# Swap by swap: a nanobody against a DUF2141 domain-containing protein

The target, a DUF2141 domain-containing protein: MWLGGVLALLSAATAAPEPATARPETPSTIAVHVRGARSSRGELVVVLYGANPDDFLKKGRRLARERVPARTEAVTVRLAAPGPGLYAVAVYHDENGNRKFDRRWFGLPVEGFGVSNNPKVTLRAPSHAEAAFPVGRGLAVVEISLRY

The starting nanobody, numbered sequentially along its chain: EVQLVESGGGLVQPGGSLRLSCAASGRTSGIYVLAWFRQAPGQEREFVAGIHFRIGLDLYADSVRGRFTNSRDNSKNTLYLQMNSLRAEDTAVYYCAADVSYKGVTHFTSDEFEYWGQGTLVTVSS

Structure prediction before any mutation:
Amino acid sequence: MWLGGVLALLSAATAAPEPATARPETPSTIAVHVRGARSSRGELVVVLYGANPDDFLKKGRRLARERVPARTEAVTVRLAAPGPGLYAVAVYHDENGNRKFDRRWFGLPVEGFGVSNNPKVTLRAPSHAEAAFPVGRGLAVVEISLRY
Amino acid sequence: EVQLVESGGGLVQPGGSLRLSCAASGRTSGIYVLAWFRQAPGQEREFVAGIHFRIGLDLYADSVRGRFTNSRDNSKNTLYLQMNSLRAEDTAVYYCAADVSYKGVTHFTSDEFEYWGQGTLVTVSS
Repeated sequence: MWLGGVLALLSAATAAPEPATARPETPSTIAVHVRGARSSRGELVVVLYGANPDDFLKKGRRLARERVPARTEAVTVRLAAPGPGLYAVAVYHDENGNRKFDRRWFGLPVEGFGVSNNPKVTLRAPSHAEAAFPVGRGLAVVEISLRY
Repeated sequence: EVQLVESGGGLVQPGGSLRLSCAASGRTSGIYVLAWFRQAPGQEREFVAGIHFRIGLDLYADSVRGRFTNSRDNSKNTLYLQMNSLRAEDTAVYYCAADVSYKGVTHFTSDEFEYWGQGTLVTVSS
């Protein structure tokens, strides 16, 4: 009978579709220490960007995002990075809870804002080059101060 | 200009506990990170635990989280490492290391640290 569930062998014999990945990436951890929130309203939103400057601060281009309740005390937020590389971190204080990235007011923030390396505030938004920092294997700690 | 002296190593059975001490002297006011590293035979030095004094944050390697605890006595400039639930793989020479060069980002790799103690041996064996 053709129904003899020998079908079973079928698929087993073709387990040849090897996963493309021979080795898993070694994750890196970035501990982001955020200070300077002016109030405990809303959330702190911590966003990780990779090495491509064109992705920096762009909607939909983040590598990772964490949201935590805002506190006037400093908080530490952990981000998982896919491995060693160049990264940039942005943080904003979503005080009104609208859950949107700061619209287009990066040069004069409507809400609290900061990026890695704490570059000097100018008339323009911080560049990827100003915020970028290398990450190796394991743990890195970066301090970010919010400005309003 | 910073001197670090470790103590407290010894022989202990699996599941046992030890407390390591790192006494810092010299220009200690410049230390912004004080950390424990360890090196097993044939291995590279690896980060174990540390205190980032500038931000007041205790940090642990994943392999020791929940078993090892930092503490400190600022009046004695001493960092302690309480090691509980010790395992054979914790056998190593434990080093205290200090970083005095703040850059806004801290990497917990041995090449970031300028000052090192001489080490204290911890052996976990039956």

All structures and binding effects described here were computed, and none was measured.

## Tyr102 to Val

Swapping the nanobody's Tyr102 to Val, in CDR3, left the predicted ranking essentially unchanged, so the starting design remained the baseline. The tyrosine had lain against the target's Glu143 and hydrogen-bonded to it, while valine made no lasting contact. The binder's Tyr32 and His52 gained hydrogen bonds to Glu143, and its His107 settled against the target's Pro134, which may have compensated.

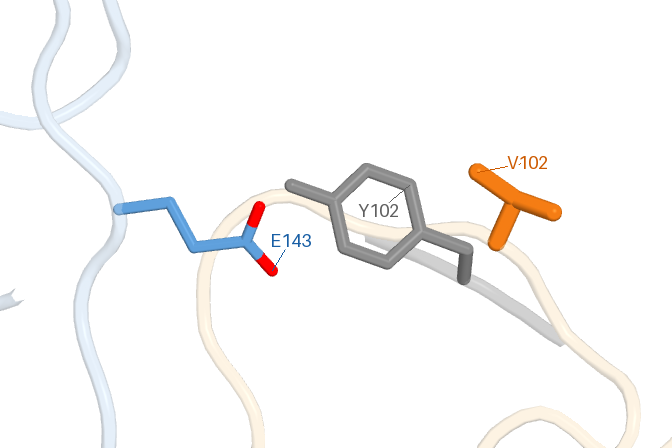
Tyr102 to Val near Glu143, with the old side chain in gray, the new one in orange and target residues in blue. Each close-up shows one of several predicted models, with close polar atoms joined by dashes; some don't hold up in repeat predictions, and the text doesn't count them.

## Val105 to Met

Changing Val105 to Met in CDR3 brought a large predicted loss. Valine had nestled against the target's Phe133 and Val142, but the methionine variant could not be placed reliably. This hydrophobic patch probably suits a compact side chain better than a long one.

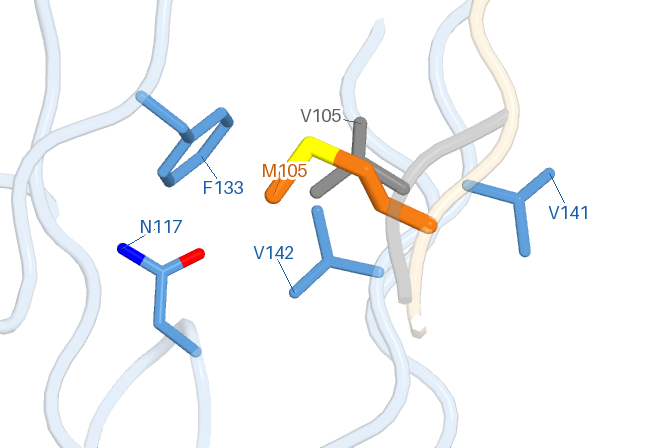
Val105 to Met, with the target's Asn117, Phe133, Val141 and Val142.

## Thr106 to Asn

The variant taking Thr106 to Asn ranked far lower. This CDR3 threonine had formed a backbone hydrogen bond with the target's Val141, and with asparagine the binding arrangement became uncertain. Asparagine is less inclined to form strands, which might have unsettled the pairing.

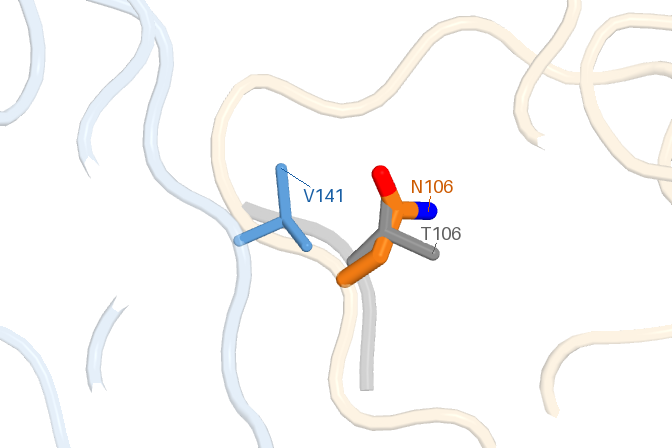
Thr106 to Asn beside the target's Val141.

## Thr106 to Lys

Replacing Thr106 with Lys produced no clear predicted change, and the baseline kept threonine. The backbone bond to the target's Val141 survived, although the nanobody shifted and its Leu57 lost contact with the target's Thr76. Threonine's hydroxyl was apparently not essential.

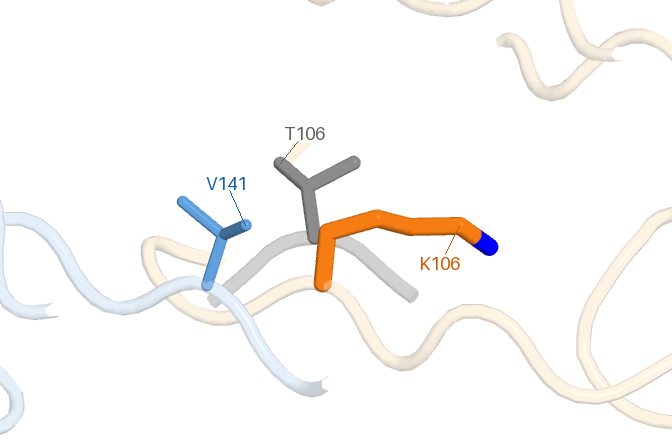
Thr106 to Lys beside the target's Val141.

## Phe108 to Met

Swapping Phe108 to Met in CDR3 gave a predicted gain, and this variant became the baseline. Phenylalanine had touched the target's Leu139 and Val141 while bonding to Leu139 through the backbone. Methionine kept both interactions with Leu139 but no longer reached Val141. A flexible hydrophobic chain may fit here more comfortably than a rigid ring, though the contacts alone do not show why.

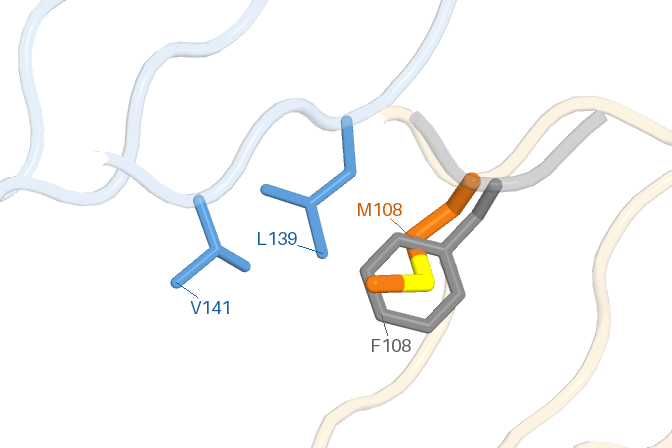
Phe108 to Met, with the target's Leu139 and Val141.

## Ile55 to Gly

With Ile55 changed to Gly in CDR2, the nanobody underperformed badly in silico. Isoleucine had rested against the target's His33 and Glu143, and without it no dependable complex emerged. Glycine removes that nonpolar surface and may also loosen the loop.

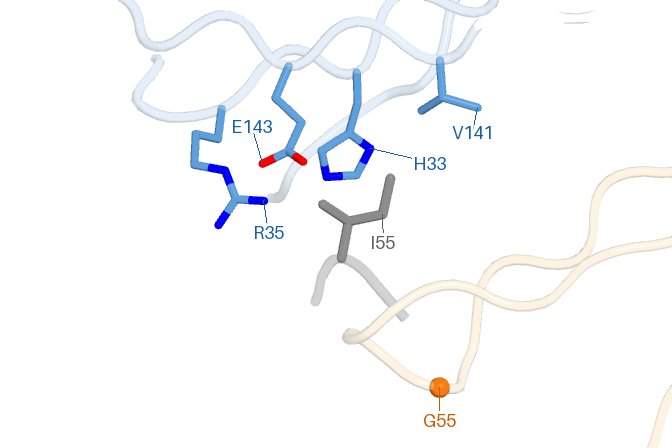
Ile55 to Gly, with the variant laid onto the earlier pose near the target's His33, Arg35, Val141 and Glu143.

## Ile55 to Arg

Changing Ile55 to Arg led to a large predicted loss. Arginine could in principle pair with the target's Glu143, but isoleucine's contacts with that residue and His33 gave way to an unreliable model. Together with glycine, this suggests a need for nonpolar bulk of moderate size.

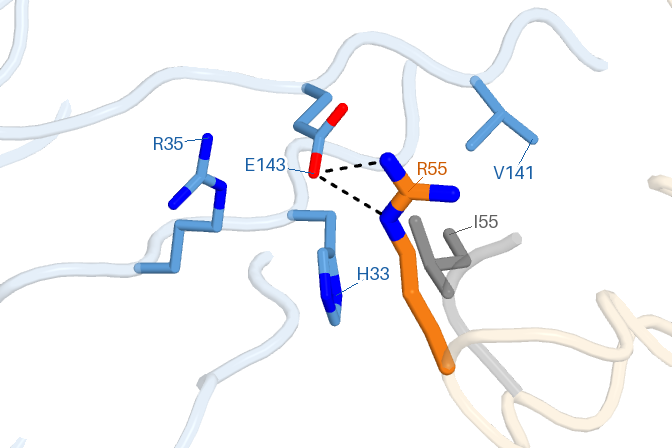
Ile55 to Arg, with the target's His33, Arg35, Val141 and Glu143.

## Leu57 to Phe

The CDR2 swap of Leu57 to Phe ranked far below the baseline. Leucine had only grazed the target's Thr76, yet the aromatic replacement left the docking uncertain. A light contact need not mean there is room for more.

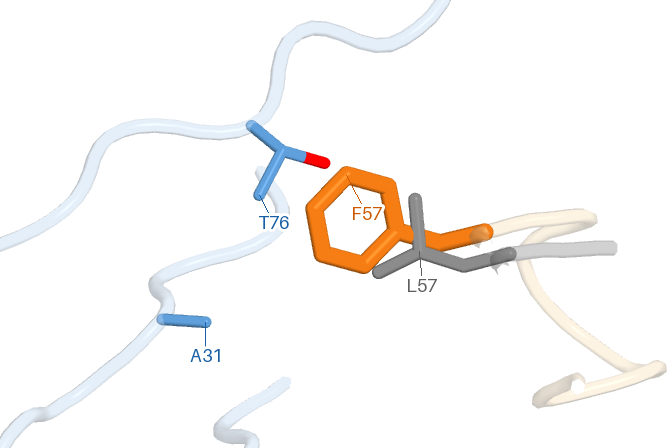
Leu57 to Phe, with the target's Ala31 and Thr76.

## Leu57 to Met

Taking Leu57 to Met underperformed in silico. Methionine made fuller contact with the target's Thr76 than leucine had, so the contacts do not account for the drop. Leucine's shape may matter more than its reach.

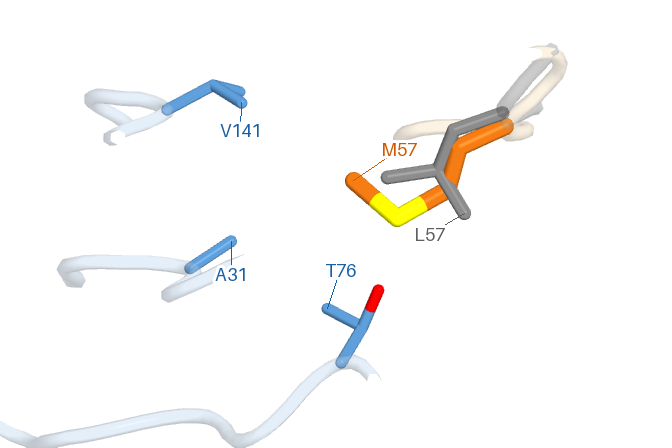
Leu57 to Met, with the target's Ala31, Thr76 and Val141.

## Thr106 to Pro

A large predicted loss followed the swap of Thr106 to Pro. The baseline's backbone had bonded to the target's Val141 here, whereas the variant found no trustworthy placement. Proline lacks an amide hydrogen and restricts the backbone, both plausible obstacles to strand pairing.

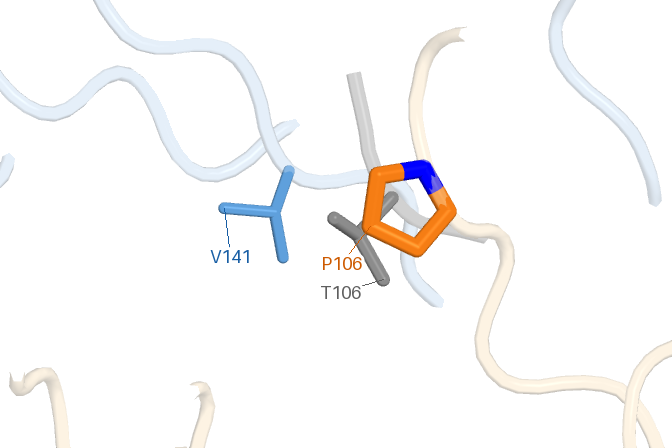
Thr106 to Pro beside the target's Val141.

## Thr106 to Val

Replacing Thr106 with Val ranked far lower. The backbone bond to the target's Val141 remained, leaving the loss unexplained by contacts. Valine resembles threonine and favors strands, so strand preference cannot be the whole story. Only polar residues had been tolerated here, though asparagine showed that polarity was not enough.

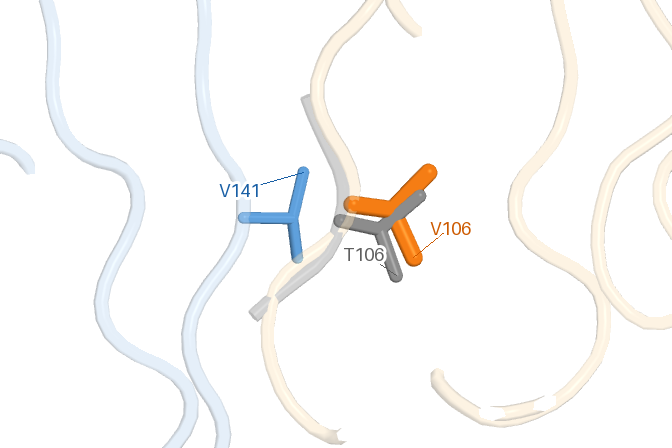
Thr106 to Val beside the target's Val141.

## Leu59 to Ile

The variant with Leu59 changed to Ile in CDR2 underperformed by a wide margin in silico. Leucine had sat against the target's Leu139 and Val141, while its isomer yielded no convincing complex. Both are hydrophobic, so isoleucine's branching next to the backbone is a likely culprit.

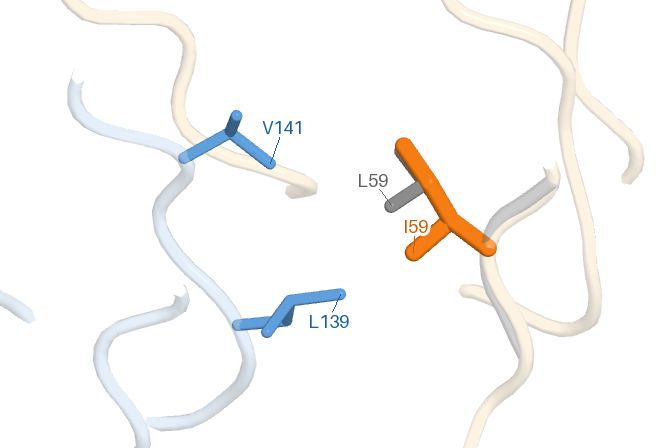
Leu59 to Ile, with the variant laid onto the earlier pose near the target's Leu139 and Val141.

## Gly104 to Pro

Swapping Gly104 to Pro in CDR3 ranked about level with the baseline and was not kept. Both residues made a backbone hydrogen bond with the target's Glu143. Since proline cannot donate one, the bond presumably used the binder's carbonyl, and glycine's flexibility seemed dispensable.

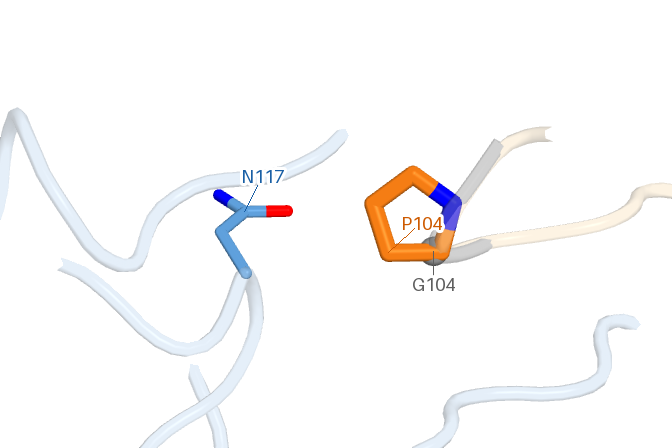
Gly104 to Pro near the target's Asn117.

## Met108 to Thr

Changing Met108 to Thr gave a predicted loss. Threonine preserved methionine's backbone bond and side-chain contact with the target's Leu139, and even added a hydrogen bond to that residue's backbone. The added bond may not have made up for a shorter, less hydrophobic side chain.

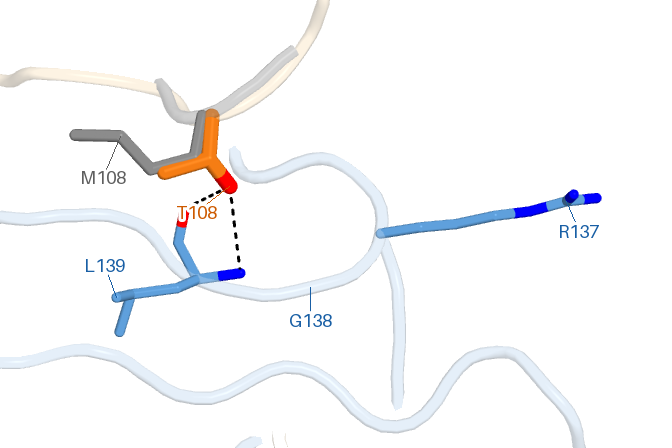
Met108 to Thr, with the old binder laid onto the new pose near the target's Arg137, Gly138 and Leu139.

## Arg54 to Asn

With Arg54 swapped to Asn in CDR2, the nanobody ranked lower. Arginine had formed a salt bridge with the target's Glu143, which the shorter, neutral asparagine merely brushed. Losing that charge pairing is the simplest explanation.

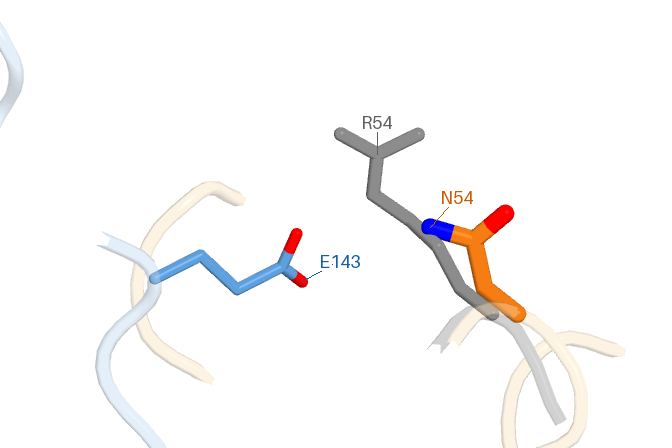
Arg54 to Asn, with the old binder laid onto the new pose near the target's Glu143.

## Leu57 to Tyr

Replacing Leu57 with Tyr caused a large predicted loss. Tyrosine pressed against the target's Thr76, where leucine had made only glancing contact. All the replacements tried here ranked below leucine, the aromatic ones most severely, which suggests that rings fit poorly.

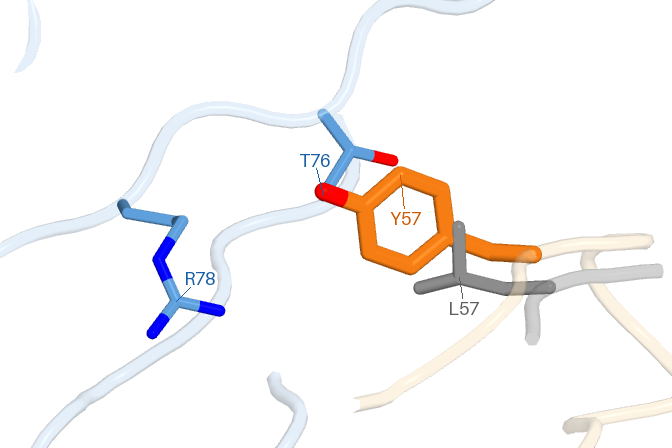
Leu57 to Tyr, with the target's Thr76 and Arg78.

## His107 to Asn

The CDR3 swap of His107 to Asn outperformed the baseline by a wide margin in silico and was carried forward. Histidine had leaned on the target's Pro134 and hydrogen-bonded to its backbone. Asparagine kept that bond, added one to the backbone of Gly136, and lay against Val135 instead. Its small amide can both donate and accept hydrogen bonds, which probably suits the exposed backbone where this target strand runs into a loop.

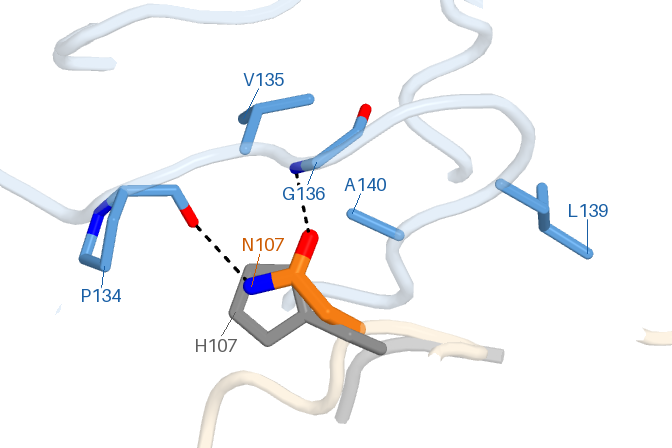
His107 to Asn, with the target's Pro134, Val135, Gly136, Leu139 and Ala140.

## Gly104 to Ser

Changing Gly104 to Ser delivered a predicted gain and set a new baseline. The backbone bond with the target's Glu143 persisted, and the binder's Tyr102 regained a hydrogen bond to the same glutamate. Serine may have helped position the loop, although proline's neutral result argues against stiffness alone as the reason.

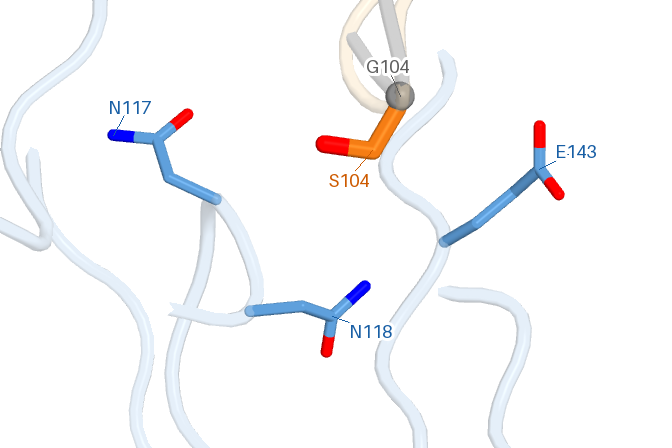
Gly104 to Ser, with the target's Asn117, Asn118 and Glu143.

## The best design and what the target wants

The best design combined Phe108 to Met, His107 to Asn and Gly104 to Ser. It ranked far higher than the starting nanobody, with a confidently modelled interface.

Its sequence: EVQLVESGGGLVQPGGSLRLSCAASGRTSGIYVLAWFRQAPGQEREFVAGIHFRIGLDLYADSVRGRFTNSRDNSKNTLYLQMNSLRAEDTAVYYCAADVSYKSVTNMTSDEFEYWGQGTLVTVSS

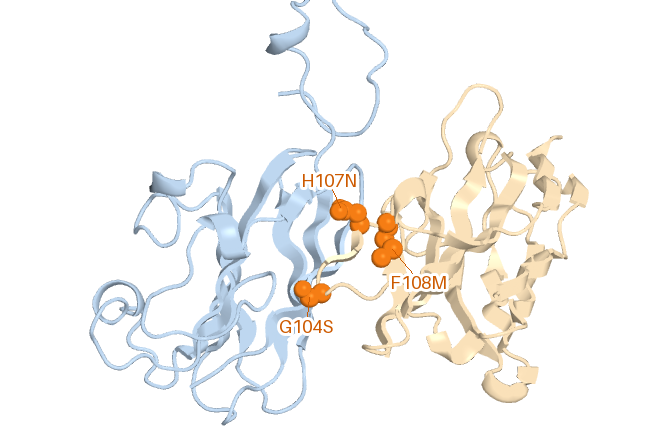
The whole final complex, with the target in pale blue, the binder in pale orange and the side chains that differ from the start as orange spheres.

The predictions favor a CDR3 that runs alongside the target's strand, with binder positions 104, 106 and 108 making backbone bonds to Glu143, Val141 and Leu139. Along that stretch they favor serine at 104, a compact valine at 105 against Phe133 and Val142, and threonine at 106, with lysine tolerated. Asparagine is preferred at 107 for the backbone of Pro134 and Gly136, and flexible, hydrophobic methionine at 108.

In CDR2, they favor a positive Arg54 facing the target's Glu143, which also takes hydrogen bonds from the binder's His52 and the more replaceable Tyr102. The aliphatic residues are best left alone: Ile55 against the target's His33 and Glu143, Leu57 against Thr76, and Leu59 against Leu139 and Val141.

The changes to avoid, by these predictions, are methionine at 105; asparagine, proline or valine at 106; threonine at 108; asparagine at 54; glycine or arginine at 55; methionine and especially aromatic rings at 57; and isoleucine at 59. Extra contact alone is a poor guide on this surface, where the models appear to reward side chains of the right shape around an intact backbone pairing.